# An antibody Fv against a DUF4377 domain

A tyrosine on one strand of the target offered the starting antibody both a ring to pack against and a backbone to hydrogen-bond with. The target was a DUF4377 domain-containing protein from Bacteroidota, or possibly one domain of it. All structures described here, and every gain, loss or tie, were computed rather than measured.

Target sequence: MQCSKNSAESNEKIMIVGPQLVDCEGVSPMKCMQVKAKESDNWEYFYGNIQGFNYESGYEYVIKVKVEEVKNPPADGSSQQYTLITQVSKTKK

Starting Fv: VH: EVQLVESGGGLVQPGGSLRLSCAASGFSLDFLNVHWVRQSPGKGLEWVARIDPSNGDTRYADSVKGRFTISADTSKNTAYLQMNSLRAEDTAIYYCSRGAFGIPRGFRYWGQGTLVTVSS VL: DIQMTQSPILLSASVGDRVTITCRASQDISNFLAWYQQRTNGSPRLLIYSASVLASGVPSRFSGSRSGTDFTLTISSLQPEDIADYYCQQGGSYPWTFGAGTKVEIK

The two are predicted to dock like this:
């Protein structure tokens, strides 16, 4: 059953997504999701997109995402790709 | 707020050892990579090592490989740099740093740094 | 390893001047280039990421651009608080590397 510490699940992470898009300083005009890894953490801006995630304002989400480094990006491409694996919860706020 | 605070620097003789700590607050040390970057008058800014705290994966600069070990203790929300077989050229201010969500190839948050002096 | 050649090493300018600092990468790094400001006794502060995107909290007089492997940081109108050292950093491949720095001073 159990693999080494470098199993396929090692790049899968849980993320909490806040209920409102906020203006992102430094990239204008841009709105960012707010995210954190755990309930006790402070909210931080999320720069970019999560592939397969249909964000809806007014809800707090817990999601499992796959995080991959872009090794051969096209010019001007994102340096990191987040992909939704599982929407664990969606709670009206 | 997101904060990183380094500690453990000091004066040590060549061949000696030191352990640096990087205490994280405002975020959990279990998602984004944590890096050590050092700065010296002779060599400027130099990336040293990084760890993915979620799986323990590590990378090192060639200049420190085999002598330094980066680690993380998520229960204490702290990363470490164990420095062995220290040399005069390891003298530097050591910073721990972290990127931002979605911006993984840069250093958004920096601590204040801790000075390591390796001198006879 | 990717070498980052930064110029000039020292830049003296007057308040209000347009200031340009350049970095050249020894091989392609896409847009994985960041610029940092470091004031005396301070830690580095991220100014620009992805070659041209302004980091949050950074004044709009700062901008970055890319032409191939040549990267430029521009301060459109130098202010006294911009006295600092400036560094570029590539994140294209490990080991990530920095330019040697540019000291900016007011003459």
């Amino acid at each position: 059953m159990q693999c080494s510490k470098n199993s396929a699940e090692s790049n899968e992470k849980i993320m909490i997504v806040g209920p409102q898009l906020v203006d992102c300083e430094g990239v204008s005009p841009m709105k960012c999701m707010q995210v954190k890894a755990k309930e006790s953490d402070n909210w931080e801006y999320f720069y970019g997109n999560i592939q397969g995630f249909n964000y809806e304002s007014g809800y707090e989400y817990v999601i499992k995402v796959k995080v991959e480094e872009v090794k051969n990006p096209p010019a001007d491409g994102s340096s990191q790709q987040y992909t939704l694996i599982t929407q664990v919860s969606k709670t009206k706020k | 707020e997101v904060q990183l605070v380094e500690s453990g620097g000091g004066l040590v003789q060549p061949g000696g050892s030191l352990r640096l700590s990087c205490a994280a607050s405002g975020f959990s040390l279990d998602f984004l990579n944590v890096h050590w970057v050092r700065q010296s008058p002779g060599k400027g800014l130099e990336w040293v090592a990084r760890i993915d705290p979620s799986n323990g994966d590590t990378r090192y600069a060639d200049s420190v490989k085999g002598r330094f070990t980066i680690s993380a203790d998520t229960s204490k929300n702290t990363a470490y740099l164990q420095m062995n077989s220290l040399r005069a050229e390891d003298t530097a201010i050591y910073y721990c740093s972290r990127g931002a969500f979605g911006i993984p190839r840069g250093f958004r948050y920096w601590g204040q740094g801790t000075l390591v002096t390796v001198s006879s | 390893d990717i070498q980052m050649t930064q110029s000039p090493i020292l830049l003296s300018a007057s308040v209000g001047d347009r200031v340009t600092i350049t970095c050249r990468a020894s091989q392609d790094i896409s847009n994985f280039l960041a610029w940092y400001q470091q004031r005396t006794n301070g830690s580095p502060r991220l100014l620009i990421y992805s070659a041209s995107v302004l980091a949050s909290g950074v004044p709009s007089r700062f901008s970055g651009s890319r032409s191939g492997t040549d990267f430029t940081l521009t301060i459109s109108s130098l202010q006294p608080e911009d006295i600092a050292d400036y560094y570029c950093q590539q994140g294209g491949s490990y080991p990530w590397t920095f330019g040697a720095g540019t000291k900016v001073e007011i003459k």

Numbering runs sequentially along each chain, not by an antibody scheme. Antibody residues are marked heavy-chain or light-chain; all others, including that tyrosine, Tyr47, belong to the target. Each candidate was made from, and compared with, the incumbent, the best design so far.

## CDR-H3 and CDR-L2 around Tyr47

The first candidate carried heavy-chain I103F+R105I, replacing an isoleucine that lay against Tyr47 and an arginine that rested on Ser79. It ranked about level with the starting design, which was kept. The phenylalanine still met Tyr47, the new isoleucine found no lasting partner, and heavy-chain Arg50 gained a salt bridge to Glu69, perhaps offsetting the lost contact.

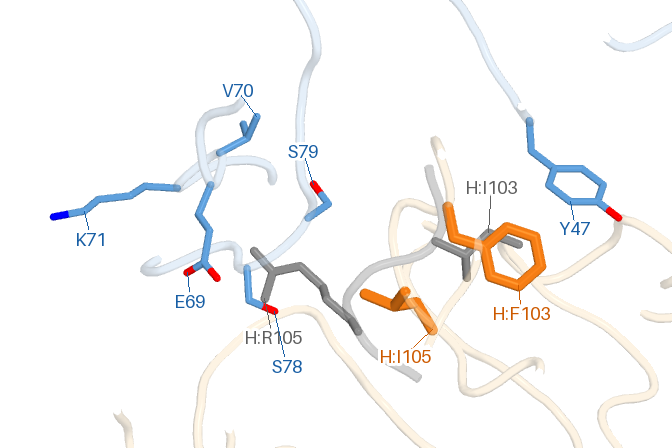
Heavy-chain I103F+R105I near Tyr47, Glu69 and Ser79, with old side chains gray, new ones orange and target residues blue. Throughout, dashed lines are the polar contacts of just the one model drawn; some don't hold up in repeat predictions, and the text doesn't count them.

Heavy-chain I103Q replaced the same isoleucine, alongside light-chain S56R at a serine that grazed Tyr47. This candidate ranked higher and became the incumbent. The glutamine preserved the packing on Tyr47, while the arginine lay against Tyr45 and hydrogen-bonded to it. Its longer reach plausibly helped, although neither mutation was tested alone.

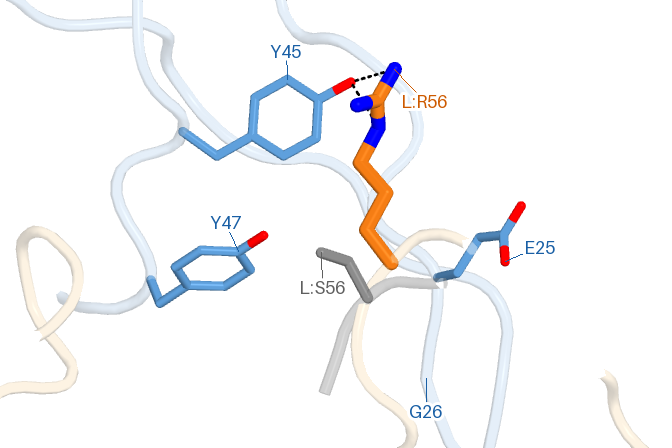
Light-chain S56R with target Glu25, Tyr45 and Tyr47.

## CDR-H1 and the Lys38 to Asn42 loop

Heavy-chain S28R+D52N altered a serine with two hydrogen bonds to Asp41 and an aspartate in marginal contact with Lys13. The pair ranked far lower. The arginine packed against Lys38 without either Asp41 bond, the asparagine made no stable contact, and heavy-chain Phe31 lost its backbone bond to Lys13. The missing bonds, and a more positive charge near two lysines, probably both counted.

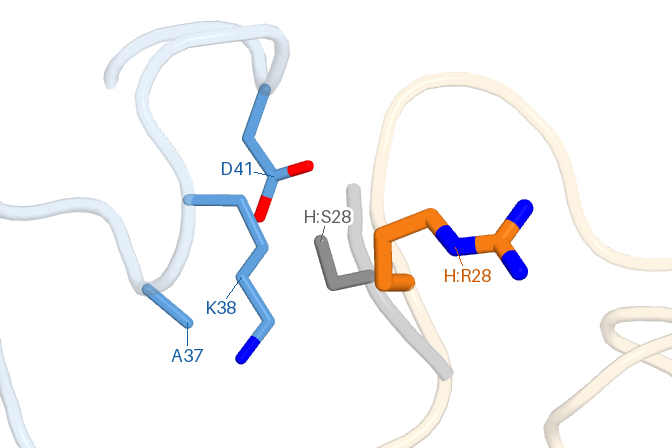
Heavy-chain S28R with target Ala37, Lys38 and Asp41.

The next candidate combined heavy-chain F27Y+S28H+Y109L with light-chain N31Q. Apart from the serine bonded to Asp41, the old residues only skimmed the target: the phenylalanine at Asp41 and Glu44, the tyrosine at Glu44, and the asparagine at Ala75 and Gly77. It ranked higher, and all four mutations were carried forward. Heavy-chain Tyr27 packed against Asp41, heavy-chain His28 kept both Asp41 bonds while leaning on Lys38, and heavy-chain Asp30 reached Ala37. The leucine and glutamine made little or no contact, so a closer CDR-H1 fit seemed the likeliest explanation, though no mutation was isolated.

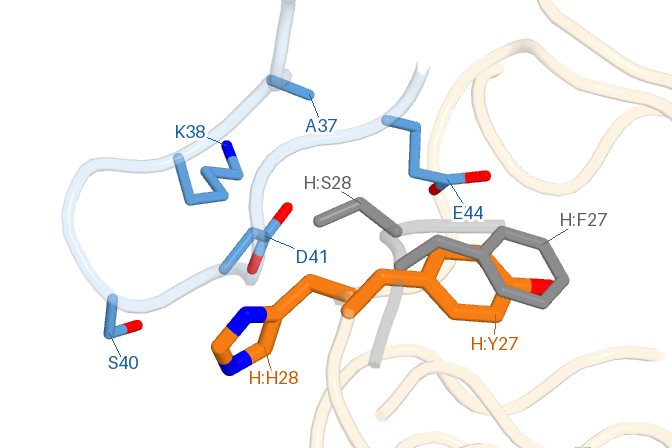
Heavy-chain F27Y+S28H with target Ala37, Lys38, Asp41 and Glu44.

Heavy-chain Y27F+H28S came with light-chain Q31S+R56S. These removed the two rings at Asp41 and Lys38, a glutamine that brushed Pro74 through Gly77, and the arginine engaging Tyr45 and Glu25. The result ranked far lower. Heavy-chain Ser28 retained the histidine's contacts, but the phenylalanine only grazed Asp41 and light-chain Ser31 had no partner. Light-chain Ser56 bonded to Cys24 and Glu25 but missed Tyr45, and heavy-chain Arg108 lost a salt bridge to Glu25. Together the losses apparently outweighed regained bonds to Lys13.

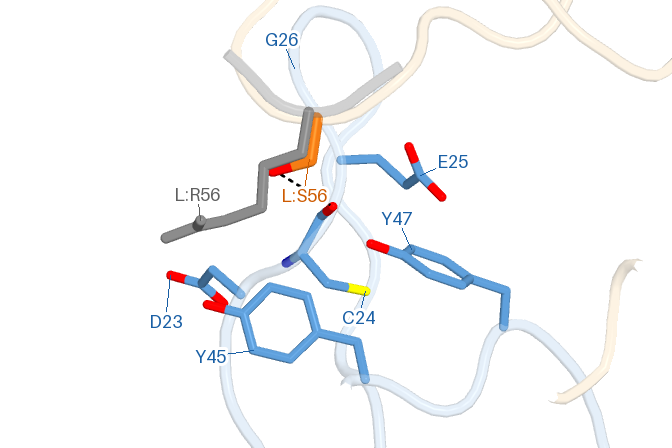
Light-chain R56S with target Cys24, Glu25 and Tyr45.

In heavy-chain G26Y+R105K, the glycine had paired backbone to backbone with Asn42, while the arginine touched Ser79 and, in this incumbent, formed a salt bridge with Glu69. The candidate ranked far lower. Its pose shifted, the tyrosine scarcely reached Asn42, and the lysine held no contact. Glycine may have allowed a backbone shape that tyrosine disfavors, and positive charge alone did not preserve the bridge.

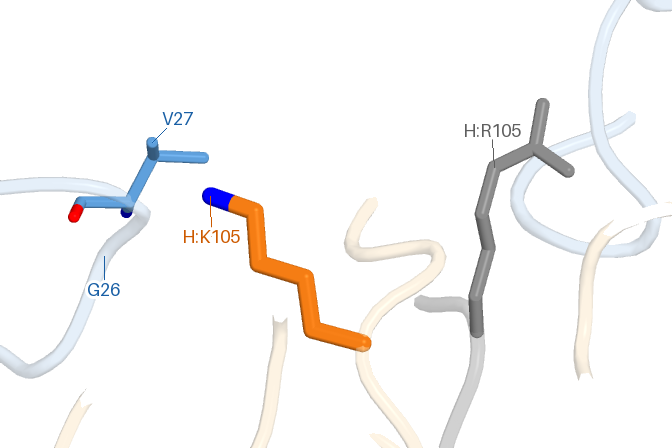
Heavy-chain R105K with target Gly26 and Val27, the old binder superimposed on the new pose.

Heavy-chain H28R+D30F exchanged the histidine at Lys38 and Asp41 and the aspartate against Ala37. It ranked lower than the incumbent. The antibody moved, bringing both new side chains onto Glu44, where the arginine formed a salt bridge and also touched Tyr45. As with the earlier arginine at this position, the Asp41 bonds disappeared, suggesting that this long side chain suited the loop less well than serine or histidine.

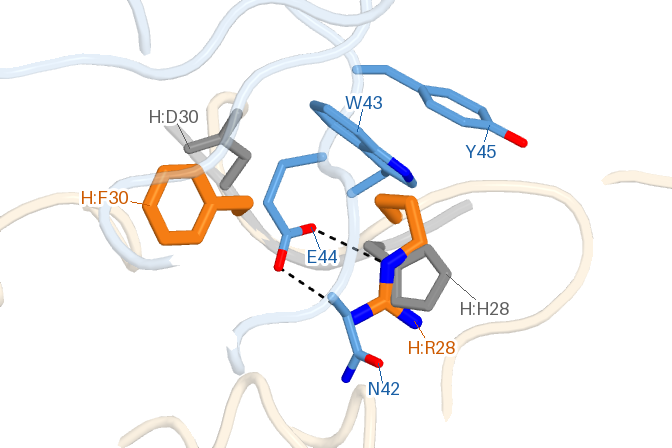
Heavy-chain H28R+D30F with target Asn42 through Tyr45, the old binder superimposed on the new pose.

## The flanks at Lys13, Glu25 and Pro73

Heavy-chain F31Q+R105G+R108K was joined by light-chain Y49L. The phenylalanine had packed against Lys13 and Tyr82, the first arginine had bridged to Glu69, the second had held Glu25 and Tyr47, and the tyrosine had hydrogen-bonded to Glu25. This combination ranked far lower and could not be placed reliably on the target. Removing several supports at once was the probable cause, but their shares could not be separated.

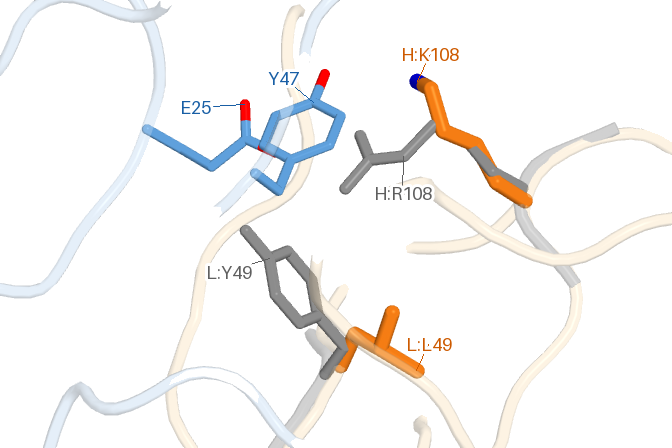
Heavy-chain R108K and light-chain Y49L with target Glu25 and Tyr47, the candidate overlaid on the incumbent's pose.

Heavy-chain Y27N and light-chain F32T replaced two rings, the former against Asp41 and the latter against Pro73 and Ser79. The ranking was essentially unchanged, and the incumbent stayed. The asparagine kept the Asp41 contact and hydrogen-bonded to Asn42 and Glu44, while the threonine met Pro73 and Gly77. These gains may have balanced losses elsewhere, including the bond from heavy-chain Arg108 to Tyr47.

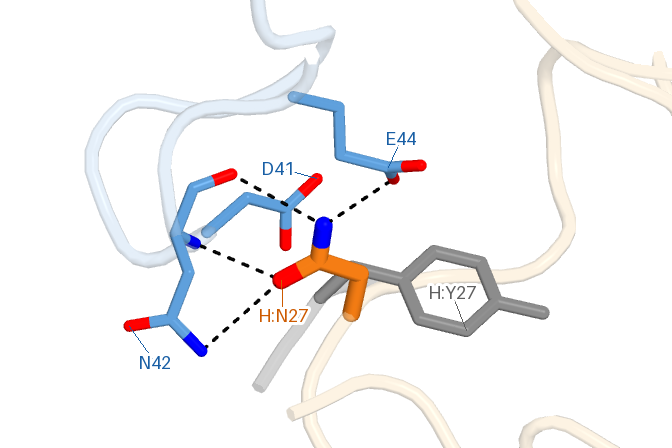
Heavy-chain Y27N with target Asp41, Asn42 and Glu44.

## The strand face from Met15 to Tyr82

Another candidate carried heavy-chain Y27F+G102P+R105W and light-chain A55P. Previously, the tyrosine had touched Asp41, the glycine backbone had bonded to Ser78, the arginine had engaged Glu69 and Ser79, and the alanine had brushed Glu25. It ranked far lower. Heavy-chain Pro102 packed against Phe46, Tyr47 and Tyr82 but lacked the Ser78 bond, consistent with proline having no amide hydrogen. The tryptophan found no partner, and the other two replacements made only glancing contact. The added packing apparently did not repay the lost polar interactions.

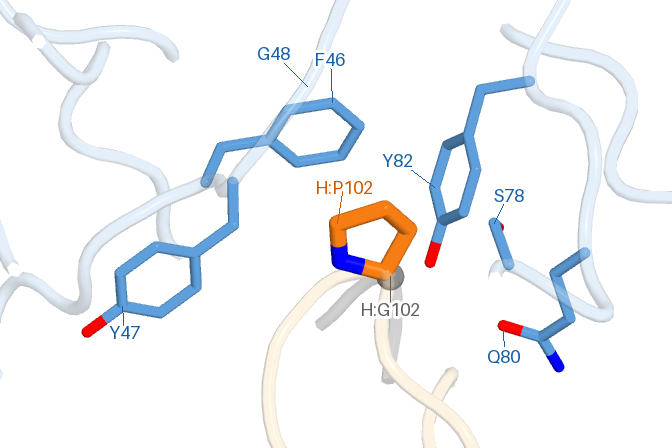
Heavy-chain G102P with target Phe46, Tyr47, Ser78 and Tyr82.

Heavy-chain Y27R+F101D changed the tyrosine on Asp41 and a phenylalanine nestled among Met15, Val35, Glu44 and Phe46, its backbone paired with that of Tyr47. The candidate ranked far lower, with no dependable pose. A carboxylate would be expected to fare poorly in a largely nonpolar pocket beside Glu44, although the arginine may also have contributed.

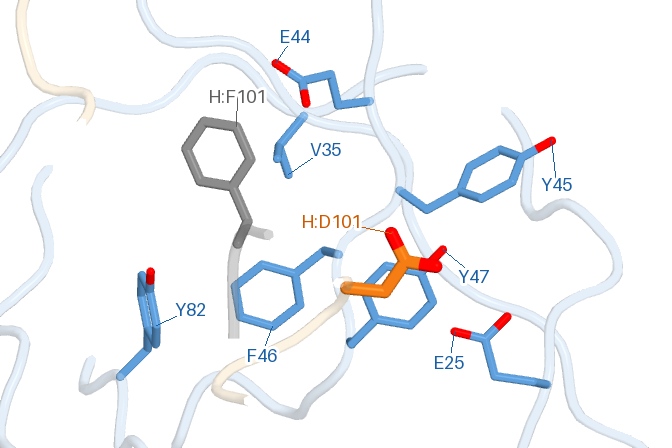
Heavy-chain F101D with target Val35, Glu44, Phe46 and Tyr47, the candidate overlaid on the incumbent's pose.

Heavy-chain Y27N+F31Q+R105Y altered the contacts with Asp41, with Lys13 and Tyr82, and with Glu69 and Ser79, while light-chain S30N replaced an unengaged serine. This set also ranked far lower, and its placement was uncertain. Because heavy-chain Y27N had been tolerated in another pairing, suspicion fell mainly on the loss of the phenylalanine and arginine.

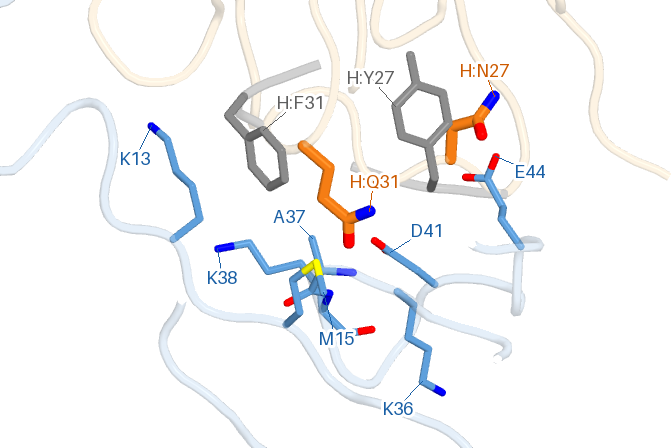
Heavy-chain Y27N+F31Q with target Lys13, Met15 and Asp41, the candidate overlaid on the incumbent's pose.

## Glu44 and the CDR-L1 edge

Light-chain S30N, at that same free serine, was next paired with heavy-chain R98K, at an arginine salt-bridged to Glu44. The pair ranked lower. Yet the lysine kept the bridge, and the asparagine added hydrogen bonds to Asn72 and the Lys71 backbone. These direct contacts did not explain the decline; the loss of packing between heavy-chain Phe101 and Met15, and between heavy-chain Asp30 and Ala37, may have played a part.

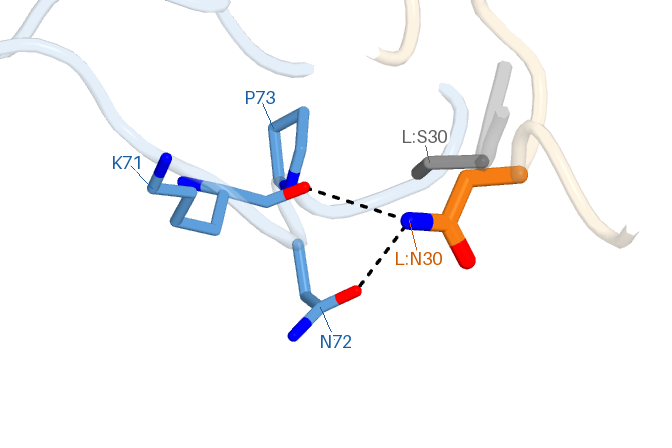
Light-chain S30N with target Lys71, Asn72 and Pro73.

Heavy-chain R98N with light-chain S30R revisited the Glu44 partner and the unengaged serine. This candidate ranked far lower, and no reliable complex emerged. A short, neutral asparagine could not supply the salt bridge, and the new arginine may have been unwelcome near Lys71.

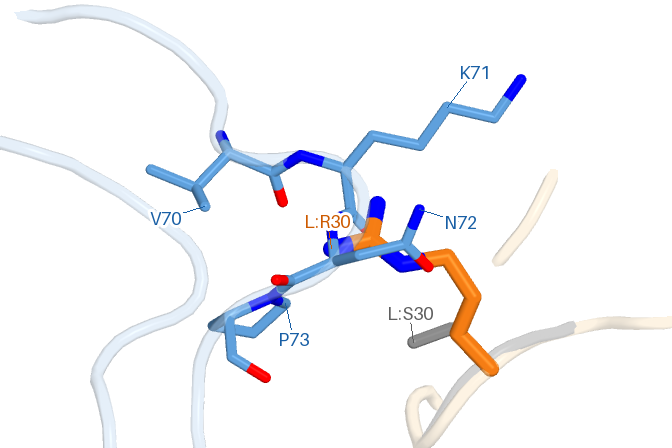
Light-chain S30R with target Val70 through Pro73, the candidate overlaid on the incumbent's pose.

## Around Tyr82, Ser78 and Glu25

Heavy-chain F31W+R105G was combined with light-chain Y49F+R56T. The old heavy-chain residues had contacted Lys13, Tyr82, Glu69 and Ser79, and the light-chain pair had held Glu25 and Tyr45. The outcome was a far lower rank. In a shifted pose, the tryptophan kept the old ring's contacts and added Met15, while the glycine had none. Both light-chain replacements contacted Tyr47 instead of Glu25, and heavy-chain Arg108 lost its bridge to Glu25. Releasing both glutamates probably mattered more than enlarging the ring.

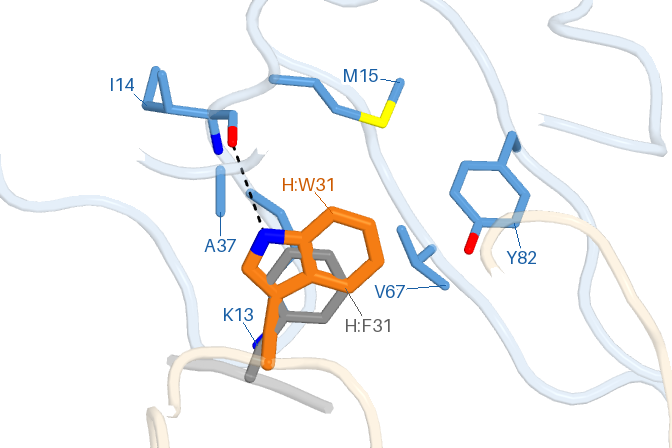
Heavy-chain F31W with target Lys13, Met15 and Tyr82.

Heavy-chain G102E and light-chain F32I replaced the glycine bonded to Ser78 and the ring against Pro73 and Ser79. The candidate ranked far lower and lacked a trustworthy pose. The glutamate may have forced bulk and charge among the target's aromatic residues; the light-chain site seemed less suspect, having accepted threonine earlier.

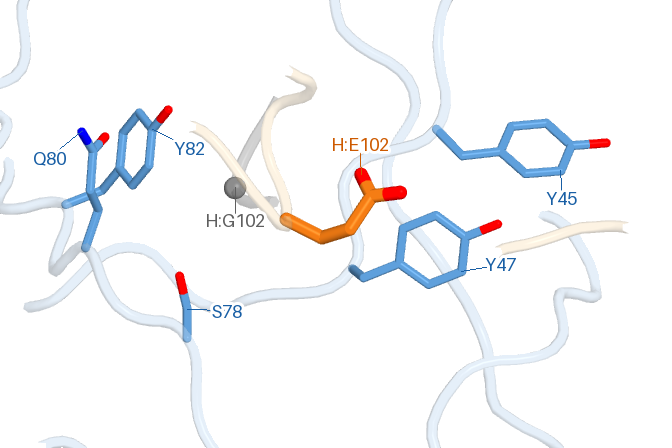
Heavy-chain G102E with target Tyr47, Ser78, Gln80 and Tyr82.

Heavy-chain G102F changed the same Ser78 partner, together with light-chain Y49F, which removed the hydroxyl from a tyrosine bonded to Glu25. It too ranked far lower. Heavy-chain Phe102 packed broadly against Phe46, Tyr47, Gly48, Ser78 and Tyr82, but heavy-chain Ala100 left Tyr47, and heavy-chain Phe101 lost both Met15 and its backbone bond to Tyr47. Light-chain Phe49 merely grazed Tyr47. The added ring seemed to displace its neighbors, with the lost Glu25 bond a possible further cost.

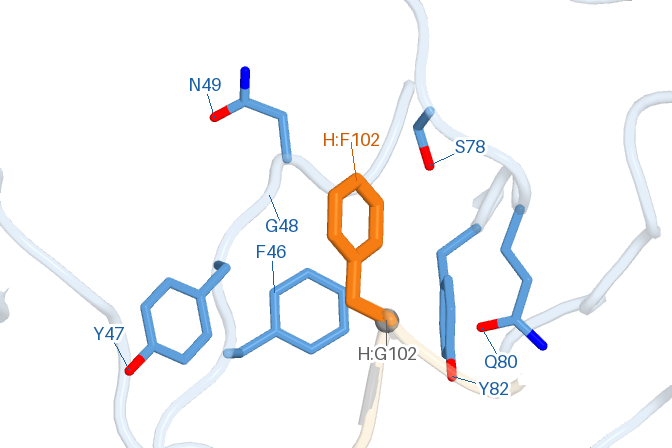
Heavy-chain G102F with target Phe46, Tyr47, Gly48, Ser78 and Tyr82.

## The whole interface

The best design was the fourth candidate, which had accumulated heavy-chain F27Y+S28H+I103Q+Y109L and light-chain N31Q+S56R. It ranked far higher than the start, and its interface was predicted with confidence.

Final Fv: VH: EVQLVESGGGLVQPGGSLRLSCAASGYHLDFLNVHWVRQSPGKGLEWVARIDPSNGDTRYADSVKGRFTISADTSKNTAYLQMNSLRAEDTAIYYCSRGAFGQPRGFRLWGQGTLVTVSS VL: DIQMTQSPILLSASVGDRVTITCRASQDISQFLAWYQQRTNGSPRLLIYSASVLARGVPSRFSGSRSGTDFTLTISSLQPEDIADYYCQQGGSYPWTFGAGTKVEIK

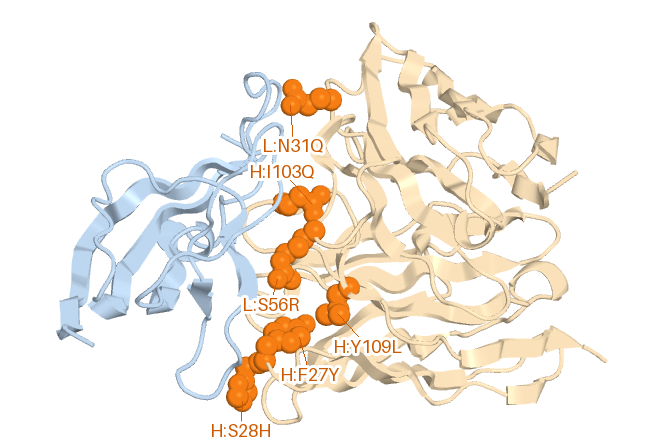
The final complex, with the target pale blue, the antibody pale orange and side chains that differ from the start as orange spheres.

Although mutations always came in groups, the predictions favored a recognizable arrangement. At its center were an aromatic ring at heavy-chain 101, against Met15, Val35 and Phe46, and glycine at heavy-chain 102, preserving backbone bonds to Tyr47 and Ser78. In CDR-H1 they favored glycine at heavy-chain 26, tyrosine or asparagine at 27, a residue such as histidine bonding to Asp41 at 28, and phenylalanine at 31. The target's glutamates were best served by heavy-chain Arg98 at Glu44, heavy-chain Arg105 at Glu69, and heavy-chain Arg108 with light-chain Tyr49 at Glu25, while light-chain Arg56 reached Tyr45.

The predictions disfavored candidates with arginine at heavy-chain 28, polar replacements for the rings at heavy-chain 31 and 101, added bulk at heavy-chain 102, or substitutes, even lysine, for arginines already in salt bridges. Extra contacts at one position did not raise the rank when the surrounding hydrogen bonds and charge pairs gave way.